# Reshaping an antibody against a thioredoxin-dependent peroxiredoxin

The surface this antibody covered in the model centered on a loop of the peroxiredoxin and the helix that follows it, with parts of a second helix and nearby strands at the rim. Peroxiredoxins are enzymes that reduce peroxides.

Target sequence, possibly one domain of the protein: MAIVVNKPLPEFEANATGGIKVSNVSHLGQILILYFYPKDNTPGCTTEAMQFRDKFKDFVKAGAVVFGVSRDNMKSHDDFKEKLELPFELIADTEEKMCHMFGVVKNKIMYGKKVKGIERSTFLIGPDGTVAQEWRGLKVPGHVDEVLKAVKTLKSAAGKAAAPAKEAAASVKEDPVQEAA

Starting antibody Fv: VH: EVQLQESGPSLVKPSQTLSLTCSVTGDSDDSDSWSWIRKFPGNKLEYMGYIYSGGETHYHPSLKSRISITRDTSKNQHYLQLSSVTTEDTATYYCANAILEYWGEGTLVTVSA VL: DIVLTQSPATLSVTPGDSVSLSCRASQSIGSPLHWYQQKSHESPRLLIKYAKKLESGIPSRFSGSGSGTDFTLSINSVETEDFGMYFCQQSYDDDVTFGGGTKLEIK

Predicted structure:
Amino acid sequence: MAIVVNKPLPEFEANATGGIKVSNVSHLGQILILYFYPKDNTPGCTTEAMQFRDKFKDFVKAGAVVFGVSRDNMKSHDDFKEKLELPFELIADTEEKMCHMFGVVKNKIMYGKKVKGIERSTFLIGPDGTVAQEWRGLKVPGHVDEVLKAVKTLKSAAGKAAAPAKEAAASVKEDPVQEAA
Amino acid sequence: EVQLQESGPSLVKPSQTLSLTCSVTGDSDDSDSWSWIRKFPGNKLEYMGYIYSGGETHYHPSLKSRISITRDTSKNQHYLQLSSVTTEDTATYYCANAILEYWGEGTLVTVSA
Amino acid sequence: DIVLTQSPATLSVTPGDSVSLSCRASQSIGSPLHWYQQKSHESPRLLIKYAKKLESGIPSRFSGSGSGTDFTLSINSVETEDFGMYFCQQSYDDDVTFGGGTKLEIK
């Protein structure tokens, strides 16, 4: 299933640092940010992680949760998270399931050998689980600020859409489990 | 404690390929991405590039046509090859991890006829 | 490439003086600016990472400040072992660059 802007996030499940599981439904009600990066402990990837960390309080204030995604294993992620003091969790996509689902794998020829690389990408998912925006093939400079601006815009729009129906509240006690997500 | 040691020839003739080995030893919690850096006469430092465990590399754009970084994980070694050298490639060459926390001792390579 | 300009090129001081070394980036880079010390016949040693974070094992007389384009390494009360070269390095992206260095020498 391909990722399509303005459509629900396809079904997936993944493990992150901190014993956290992440899925297409695990963070409904919050804005979900998934940023894909090539490798722990490299210059650009370290900078990107630090920039998300430095803005983390702003993301939380805007109702967002952040996960970094790479093919590194959980031990590498635990060490990277600790070294940089990241306040968010990192998904260990060691089998490349999320990388393929999100279409961020590209082929390269390295040292006469065909290898797969991760195209640096970020996905913004609304509180209803719908993909709101994507950035593919991005450069680290300025990116985190652009994501934060998009998050703030999405929060404002989602807040208006989620505003309680004041007239209906007087007469309605509907089954809450049937409320659309 | 991670330790890095460069080895290879100290003298290379112009037009030849410069080849260096970095041996990695010690207790590592570690990044498996390794880099090469060189320091020219006059104290100019240049980050040449790095390699991941899966063989993916990133090279400085000015070197892309001449540089090759490879690794042998079974030996805990990574290698630098720089082709078609000139006297302008004379420098002290260091290996390090990709984010430059751990540096080797460096090895001077002179390119001269 | 992001150019890092270090000033002054040489700084002559007496042990006990407090000093500041400047690094200026050719564009705004935020905080991924790092400082290294290199003494004669030694490899570079990381002192400060991400503009302000002191590396483990580095004396507290070293500190870093700045963001964006203008960065400073400060040494409070220079000691005799502090003389040598100091380099800044940026990692804003994977095209890492270094400054030209500042030589800290005894007056």
């Amino acid at each position: 299933m391909a990722i399509v802007v303005n459509k629900p996030l396809p079904e997936f499940e993944a493990n992150a640092t901190g014993g956290i599981k992440v899925s297409n439904v695990s963070h409904l009600g919050q804005i979900l940010i998934l940023y894909f990066y090539p490798k722990d402990n490299t210059p650009g990837c370290t900078t990107e992680a630090m920039q998300f960390r430095d803005k983390f309080k702003d993301f939380v204030k805007a109702g967002a949760v952040v996960f970094g995604v790479s093919r590194d294993n959980m031990k590498s992620h635990d060490d990277f998270k600790e070294k940089l003091e990241l306040p968010f969790e990192l998904i260990a996509d060691t089998e490349e399931k999320m990388c393929h689902m999100f279409g961020v794998v590209k082929n390269k020829i390295m040292y006469g050998k065909k290898v797969k690389g991760i195209e640096r990408s970020t996905f913004l998912i609304g509180p209803d689980g719908t993909v709101a925006q994507e950035w593919r093939g991005l450069k680290v400079p300025g990116h985190v600020d652009e994501v934060l601006k998009a998050v703030k815009t999405l929060k404002s729009a989602a807040g208006k859409a989620a505003a309680p129906a004041k007239e209906a509240a007087a007469s309605v006690k509907e089954d809450p489990v049937q409320e659309a997500a | 404690e991670v330790q890095l040691q460069e080895s290879g020839p100290s003298l290379v003739k112009p037009s030849q390929t410069l080849s260096l080995t970095c041996s990695v030893t010690g207790d590592s919690d570690d990044s498996d991405s390794w880099s090469w850096i060189r320091k020219f006469p006059g104290n100019k430092l240049e980050y040449m590039g790095y390699i991941y465990s899966g063989g993916e590399t990133h090279y400085h754009p000015s070197l892309k046509s001449r540089i090759s970084i490879t690794r042998d994980t079974s030996k805990n070694q990574h290698y630098l090859q720089l082709s078609s050298v000139t006297t302008e490639d004379t420098a002290t060459y260091y290996c390090a991890n990709a984010i430059l926390e751990y540096w080797g001792e460096g090895t001077l390579v002179t390119v001269s006829a | 490439d992001i150019v890092l300009t270090q000033s002054p090129a040489t700084l002559s001081v007496t042990p006990g003086d407090s000093v500041s070394l400047s690094c200026r980036a050719s564009q705004s880079i935020g905080s991924p600016l790092h400082w290294y010390q290199q003494k004669s016949h030694e490899s570079p040693r990381l002192l400060i990472k991400y503009a302000k974070k002191l590396e483990s094992g580095i004396p507290s007389r070293f500190s870093g400040s700045g963001s964006g384009t203008d960065f400073t390494l400060s040494i409070n009360s220079v000691e005799t072992e502090d003389f040598g070269m100091y380099f800044c390095q940026q990692s804003y992206d994977d095209d890492v660059t270094f400054g030209g260095g500042t030589k800290l020498e005894i007056k």

All structures and binding changes here were predicted by a model, and none was observed experimentally. Antibody residues are marked HC (heavy chain) or LC (light chain) and numbered sequentially along each chain. Residues without a chain label belong to the target. Each mutant was built on the current lead, the best design up to that point, and compared with it.

## HC G54S and HC I99E

HC G54, in CDR-H2, grazed V115, while HC I99, in CDR-H3, rested against N41, T42 and P43. With HC G54S and HC I99E, predicted binding rose sharply, and this mutant became the current lead.

HC S54 only brushed R71. HC E99 gave up P43 but added a hydrogen bond to T46 and a salt bridge to K83. Elsewhere, LC K53 lost its salt bridge to E85, and LC K49 came close to the like-charged K83. Giving that lysine an acidic partner probably outweighed these costs, although neither substitution was tested alone.

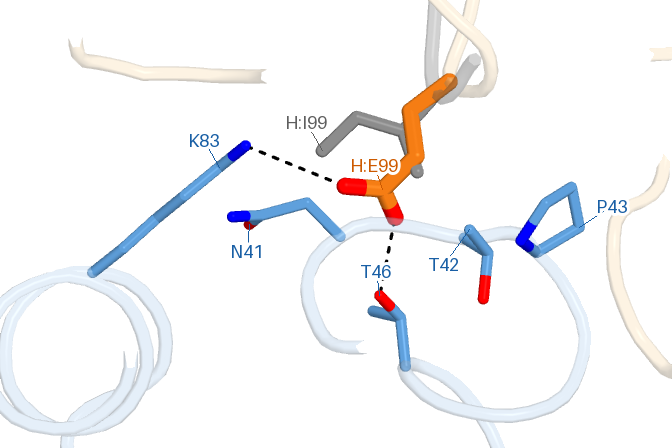
HC I99E with target N41, T42, P43, T46 and K83, showing the old side chain in gray, the new one in orange and target residues in blue. These views use one predicted model apiece and draw its polar contacts as dashes; only those that persist from model to model count as bonds in the text.

## LC P32Q and LC K53W

LC P32, in CDR-L1, lightly touched T47, and LC K53, in CDR-L2, lightly touched K83. Where LC P32Q and LC K53W were made, predicted affinity fell steeply, so the pair was discarded.

The model could not place the antibody reliably. Losing the rigid proline or adding a bulky indole may have disturbed the fit, but the two effects could not be separated.

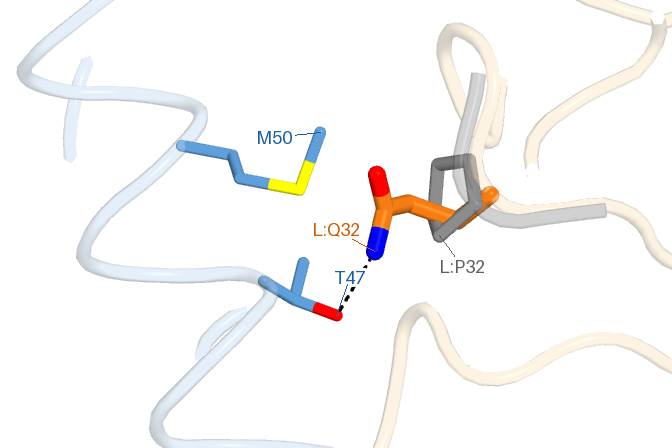
LC P32Q beside target T47 and M50.

## HC Y52L and HC E99G

HC Y52, in CDR-H2, lay against P38, K39 and T42, and HC E99 linked T46 and K83 while touching N41 and T42. The mutant carrying HC Y52L and HC E99G was predicted to perform far worse than the current lead and was dropped.

No dependable binding arrangement emerged. Glycine cannot supply the salt bridge and leucine lacks tyrosine's flat ring, so either change could have been responsible.

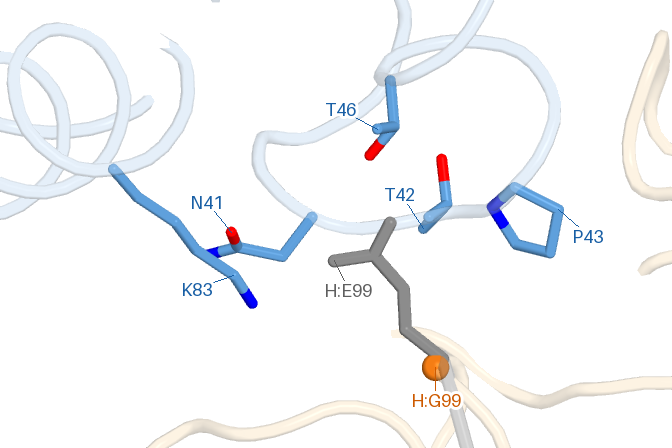
HC E99G with target N41, T42, P43, T46 and K83.

## HC S33I and HC S53D

HC S33, in CDR-H1, skimmed K39 and T42, and HC S53, in CDR-H2, hydrogen-bonded to K39. After HC S33I and HC S53D, binding rose according to the model, and both were carried forward.

HC I33 nestled against K39, N41 and T42, while HC D53 formed a salt bridge with K39. Lysine has a hydrocarbon stem and a charged tip, so a nonpolar neighbor and an acid plausibly suited it together. LC Y92 also gained packing and a backbone hydrogen bond with T47. HC Y52 left P38, and HC E99 shifted its packing from N41 and T42 to K83.

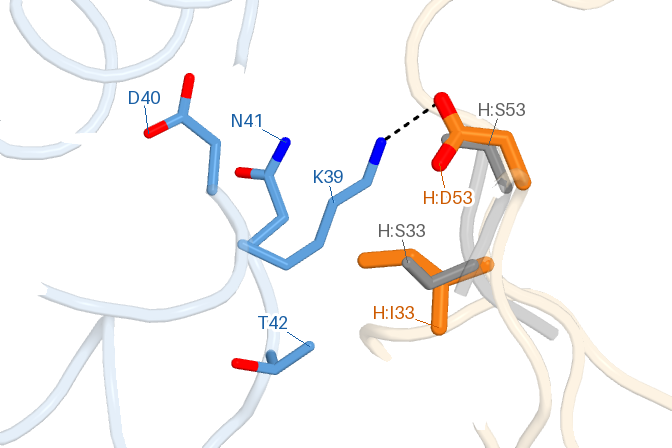
HC S33I and HC S53D along target K39, D40, N41 and T42.

## HC I33D and LC D93G

HC I33 sat against K39, N41 and T42, whereas LC D93, in CDR-L3, only grazed P43 and G44. With HC I33D and LC D93G in place, computed affinity dropped heavily, and neither was kept.

The complex could not be modelled with confidence. Aspartate may have been a poor replacement for nonpolar packing, especially near the acidic D40, and glycine may have loosened CDR-L3.

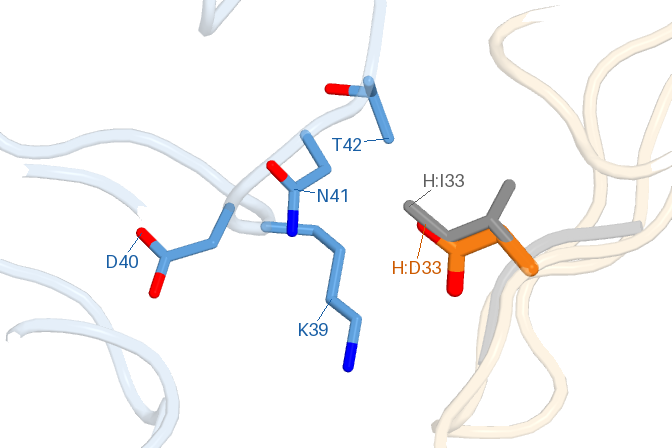
HC I33D, overlaid on the earlier design's pose, with target K39, D40, N41 and T42.

## HC S31D

HC S31, in CDR-H1, had no consistent contact with the target. The HC S31D mutant performed far worse than the current lead in the prediction and was set aside.

Its placement was uncertain, and lost contacts could not explain the result. The loop already held HC D29, HC D30 and HC D32, so another negative charge may have altered its shape.

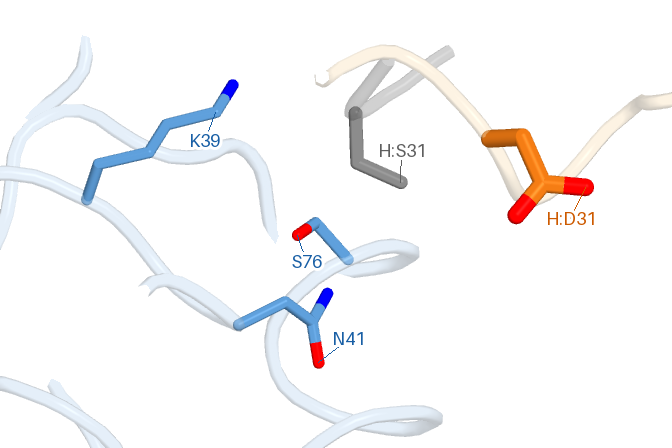
HC S31D, superimposed on the earlier design's pose, with target K39, N41 and S76.

## HC Y50G

HC Y50, in CDR-H2, leaned on T42. When HC Y50G was tried, modelled binding fell sharply, so the tyrosine stayed.

The model found no convincing docked structure. Removing the whole ring probably left a gap beside T42 and may have deprived neighboring antibody residues of support.

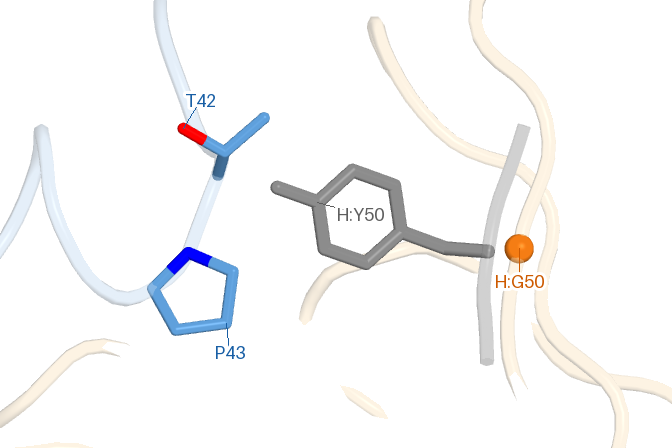
HC Y50G, placed on the earlier design's pose, beside target T42 and P43.

## HC A98V

HC A98, in CDR-H3, made only a glancing contact with N41. Where HC A98V was made, predicted affinity climbed, and this mutant became the current lead.

HC V98 reached P43, although HC E99 lost its packing against K83 while retaining the salt bridge. Valine's extra methyl groups likely filled space beside the nonpolar proline ring. Because the substitution was made alone, the gain could be assigned to it.

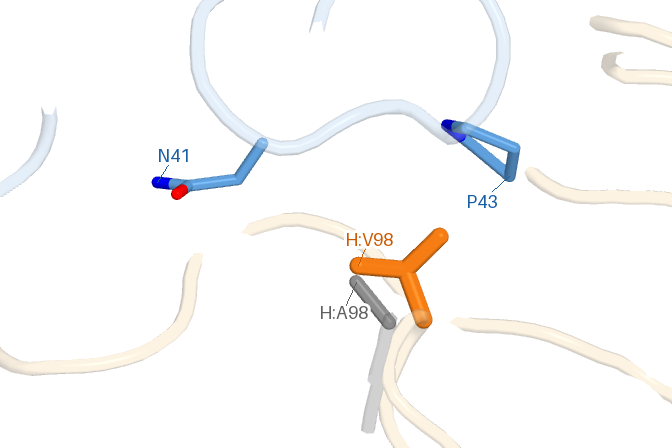
HC A98V next to target N41 and P43.

## HC Y52H

HC Y52 now rested on K39. The HC Y52H mutant was predicted to bind far less well than the current lead and was not retained.

HC H52 still lay against K39, and LC D94 even gained a salt bridge to R120, so the contacts did not account for the decline. The smaller, more polar ring may have covered the lysine's stem less effectively.

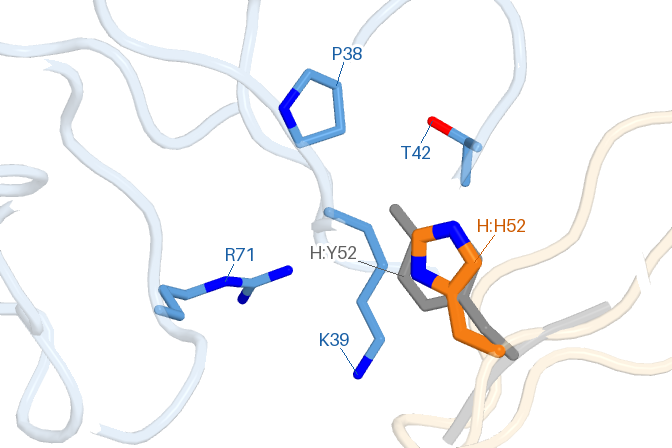
HC Y52H with target P38, K39, T42 and R71.

## LC S31E and LC P32L

In CDR-L1, LC S31 brushed M50 and LC P32 brushed T47. With LC S31E and LC P32L, binding dropped according to the model, and the current lead stood.

LC E31 packed against M50 and formed a salt bridge with R53, while LC L32 met T47 and M50. HC Y52 gained T42 and LC Y50 gained L84, but HC I33 lost N41 and HC V98 lost P43. The added bulk may have nudged the antibody away from more valuable contacts.

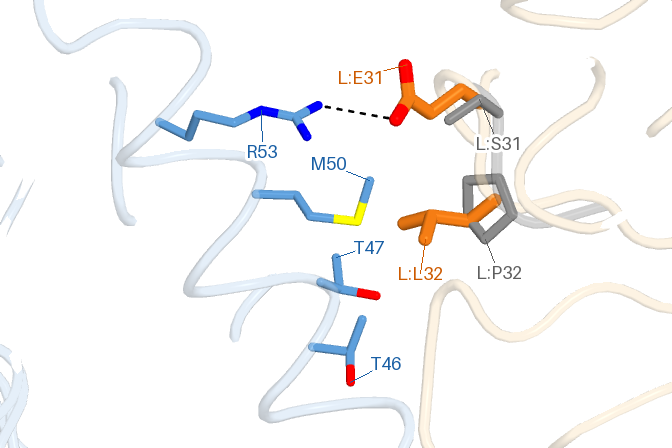
LC S31E and LC P32L facing target T46, T47, M50 and R53.

## HC H58F and LC P32L

HC H58, in CDR-H2, had no lasting target contact, and LC P32 just reached T47. Where HC H58F and LC P32L were combined, expected affinity slipped, and both were discarded.

HC F58 remained unengaged, LC L32 again pressed on T47 and M50, and HC Y52 picked up P38 and T42. Once more, HC I33 lost N41 and HC V98 lost P43. The repeated pattern implicated the shared leucine, though it was never tested alone.

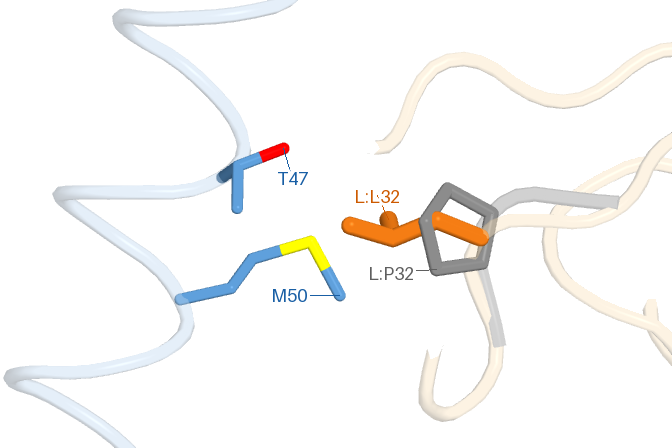
LC P32L against target T47 and M50.

## HC E99D and LC Y50W

HC E99 formed a salt bridge with K83, and LC Y50, in CDR-L2, lay on M50. The mutant with HC E99D and LC Y50W was predicted to perform on par with the current lead, which was kept.

HC D99 preserved the salt bridge, LC W50 covered T46 as well as M50, and HC Y52 gained T42. Both positions apparently tolerated similar chemistry, although opposing effects could have cancelled.

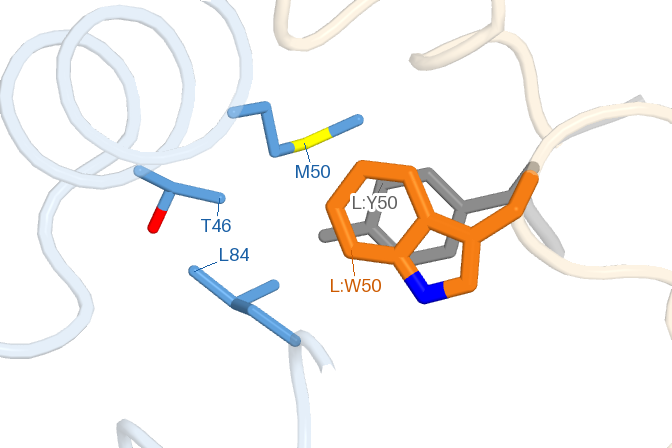
LC Y50W with target T46, M50 and L84.

## LC S31E and LC D93T

LC S31 skimmed M50, and LC D93 skimmed P43, G44 and T47. After LC S31E and LC D93T, modelled binding held steady, and neither was adopted.

LC E31 again engaged M50 and R53, but it also approached the acidic D54, which may have offset the salt bridge. LC T93 only grazed P43 and G44. This result further suggested that LC P32L had caused the earlier decline seen alongside LC S31E.

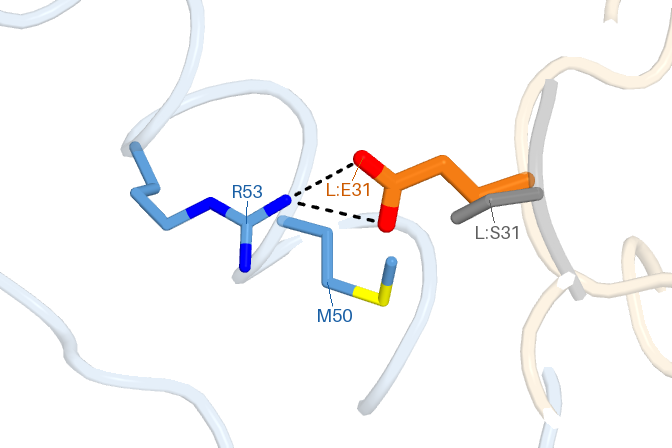
LC S31E near target M50 and R53.

## HC I33M and HC Y52R

HC I33 rested on K39 and N41, and HC Y52 also lay against K39. Where HC I33M and HC Y52R were made, predicted affinity plunged, and the current lead was unchanged.

No reliable complex was obtained. Arginine could have repelled K39, while flexible methionine may have fitted less snugly than branched isoleucine.

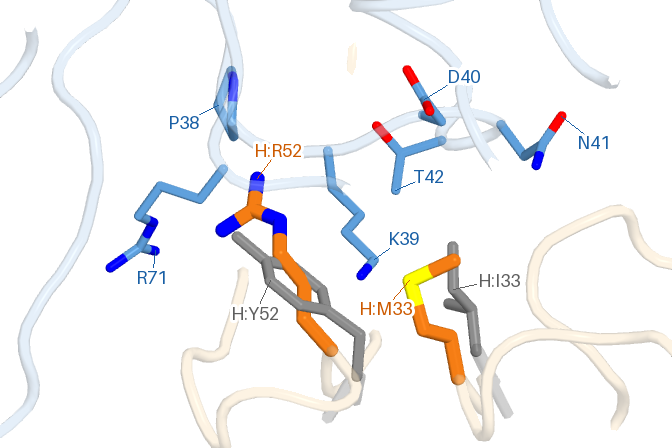
HC I33M and HC Y52R among target P38, K39, D40, N41, T42 and R71.

## The final design

The best design overall carried HC S33I, HC S53D, HC G54S, HC A98V and HC I99E, with an unchanged light chain. It was predicted to bind far better than the starting antibody, through a confidently modelled interface.

Final sequence: VH: EVQLQESGPSLVKPSQTLSLTCSVTGDSDDSDIWSWIRKFPGNKLEYMGYIYDSGETHYHPSLKSRISITRDTSKNQHYLQLSSVTTEDTATYYCANVELEYWGEGTLVTVSA VL: DIVLTQSPATLSVTPGDSVSLSCRASQSIGSPLHWYQQKSHESPRLLIKYAKKLESGIPSRFSGSGSGTDFTLSINSVETEDFGMYFCQQSYDDDVTFGGGTKLEIK

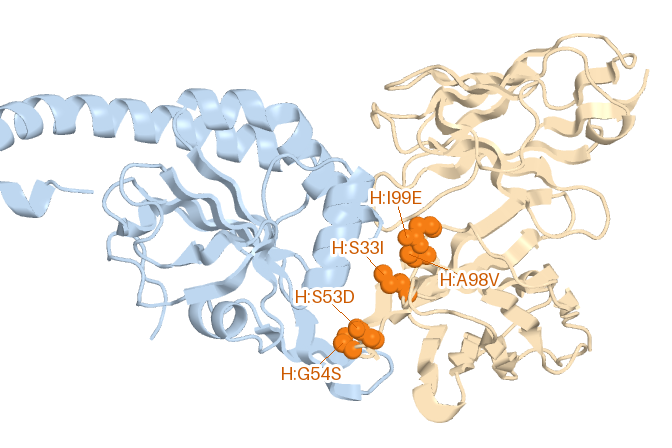
The whole final complex, with the target in pale blue, the antibody in pale orange and side chains that differ from the start as orange spheres.

## What this target wants from a binder

The predictions favored close packing along the target from K39 to P43, with acids facing nearby lysines. K39 was best served by aspartates at HC 32 and HC 53, isoleucine at HC 33 and tyrosine at HC 52. T42 suited the ring of HC Y50, and P43 suited the compact nonpolar side chains of HC V98 and LC V96. K83 paired with either glutamate or aspartate at HC 99.

Other contacts in the final model were not probed. HC E56 formed salt bridges with R71 and K108, LC S91 and LC Y92 hydrogen-bonded to T47 through backbone contacts, LC Y92 also bonded to Q51, and LC D94 bonded to the backbone of G44.

The predictions argued against removing the HC Y50 ring, replacing HC Y52 or adding an acid at HC 31. Less certainly, since the evidence came from paired substitutions, they disfavored replacing HC I33 or LC P32. Extra contacts around M50 brought no predicted gain, so the model favored preserving the fit around K39 to P43 over enlarging the interface.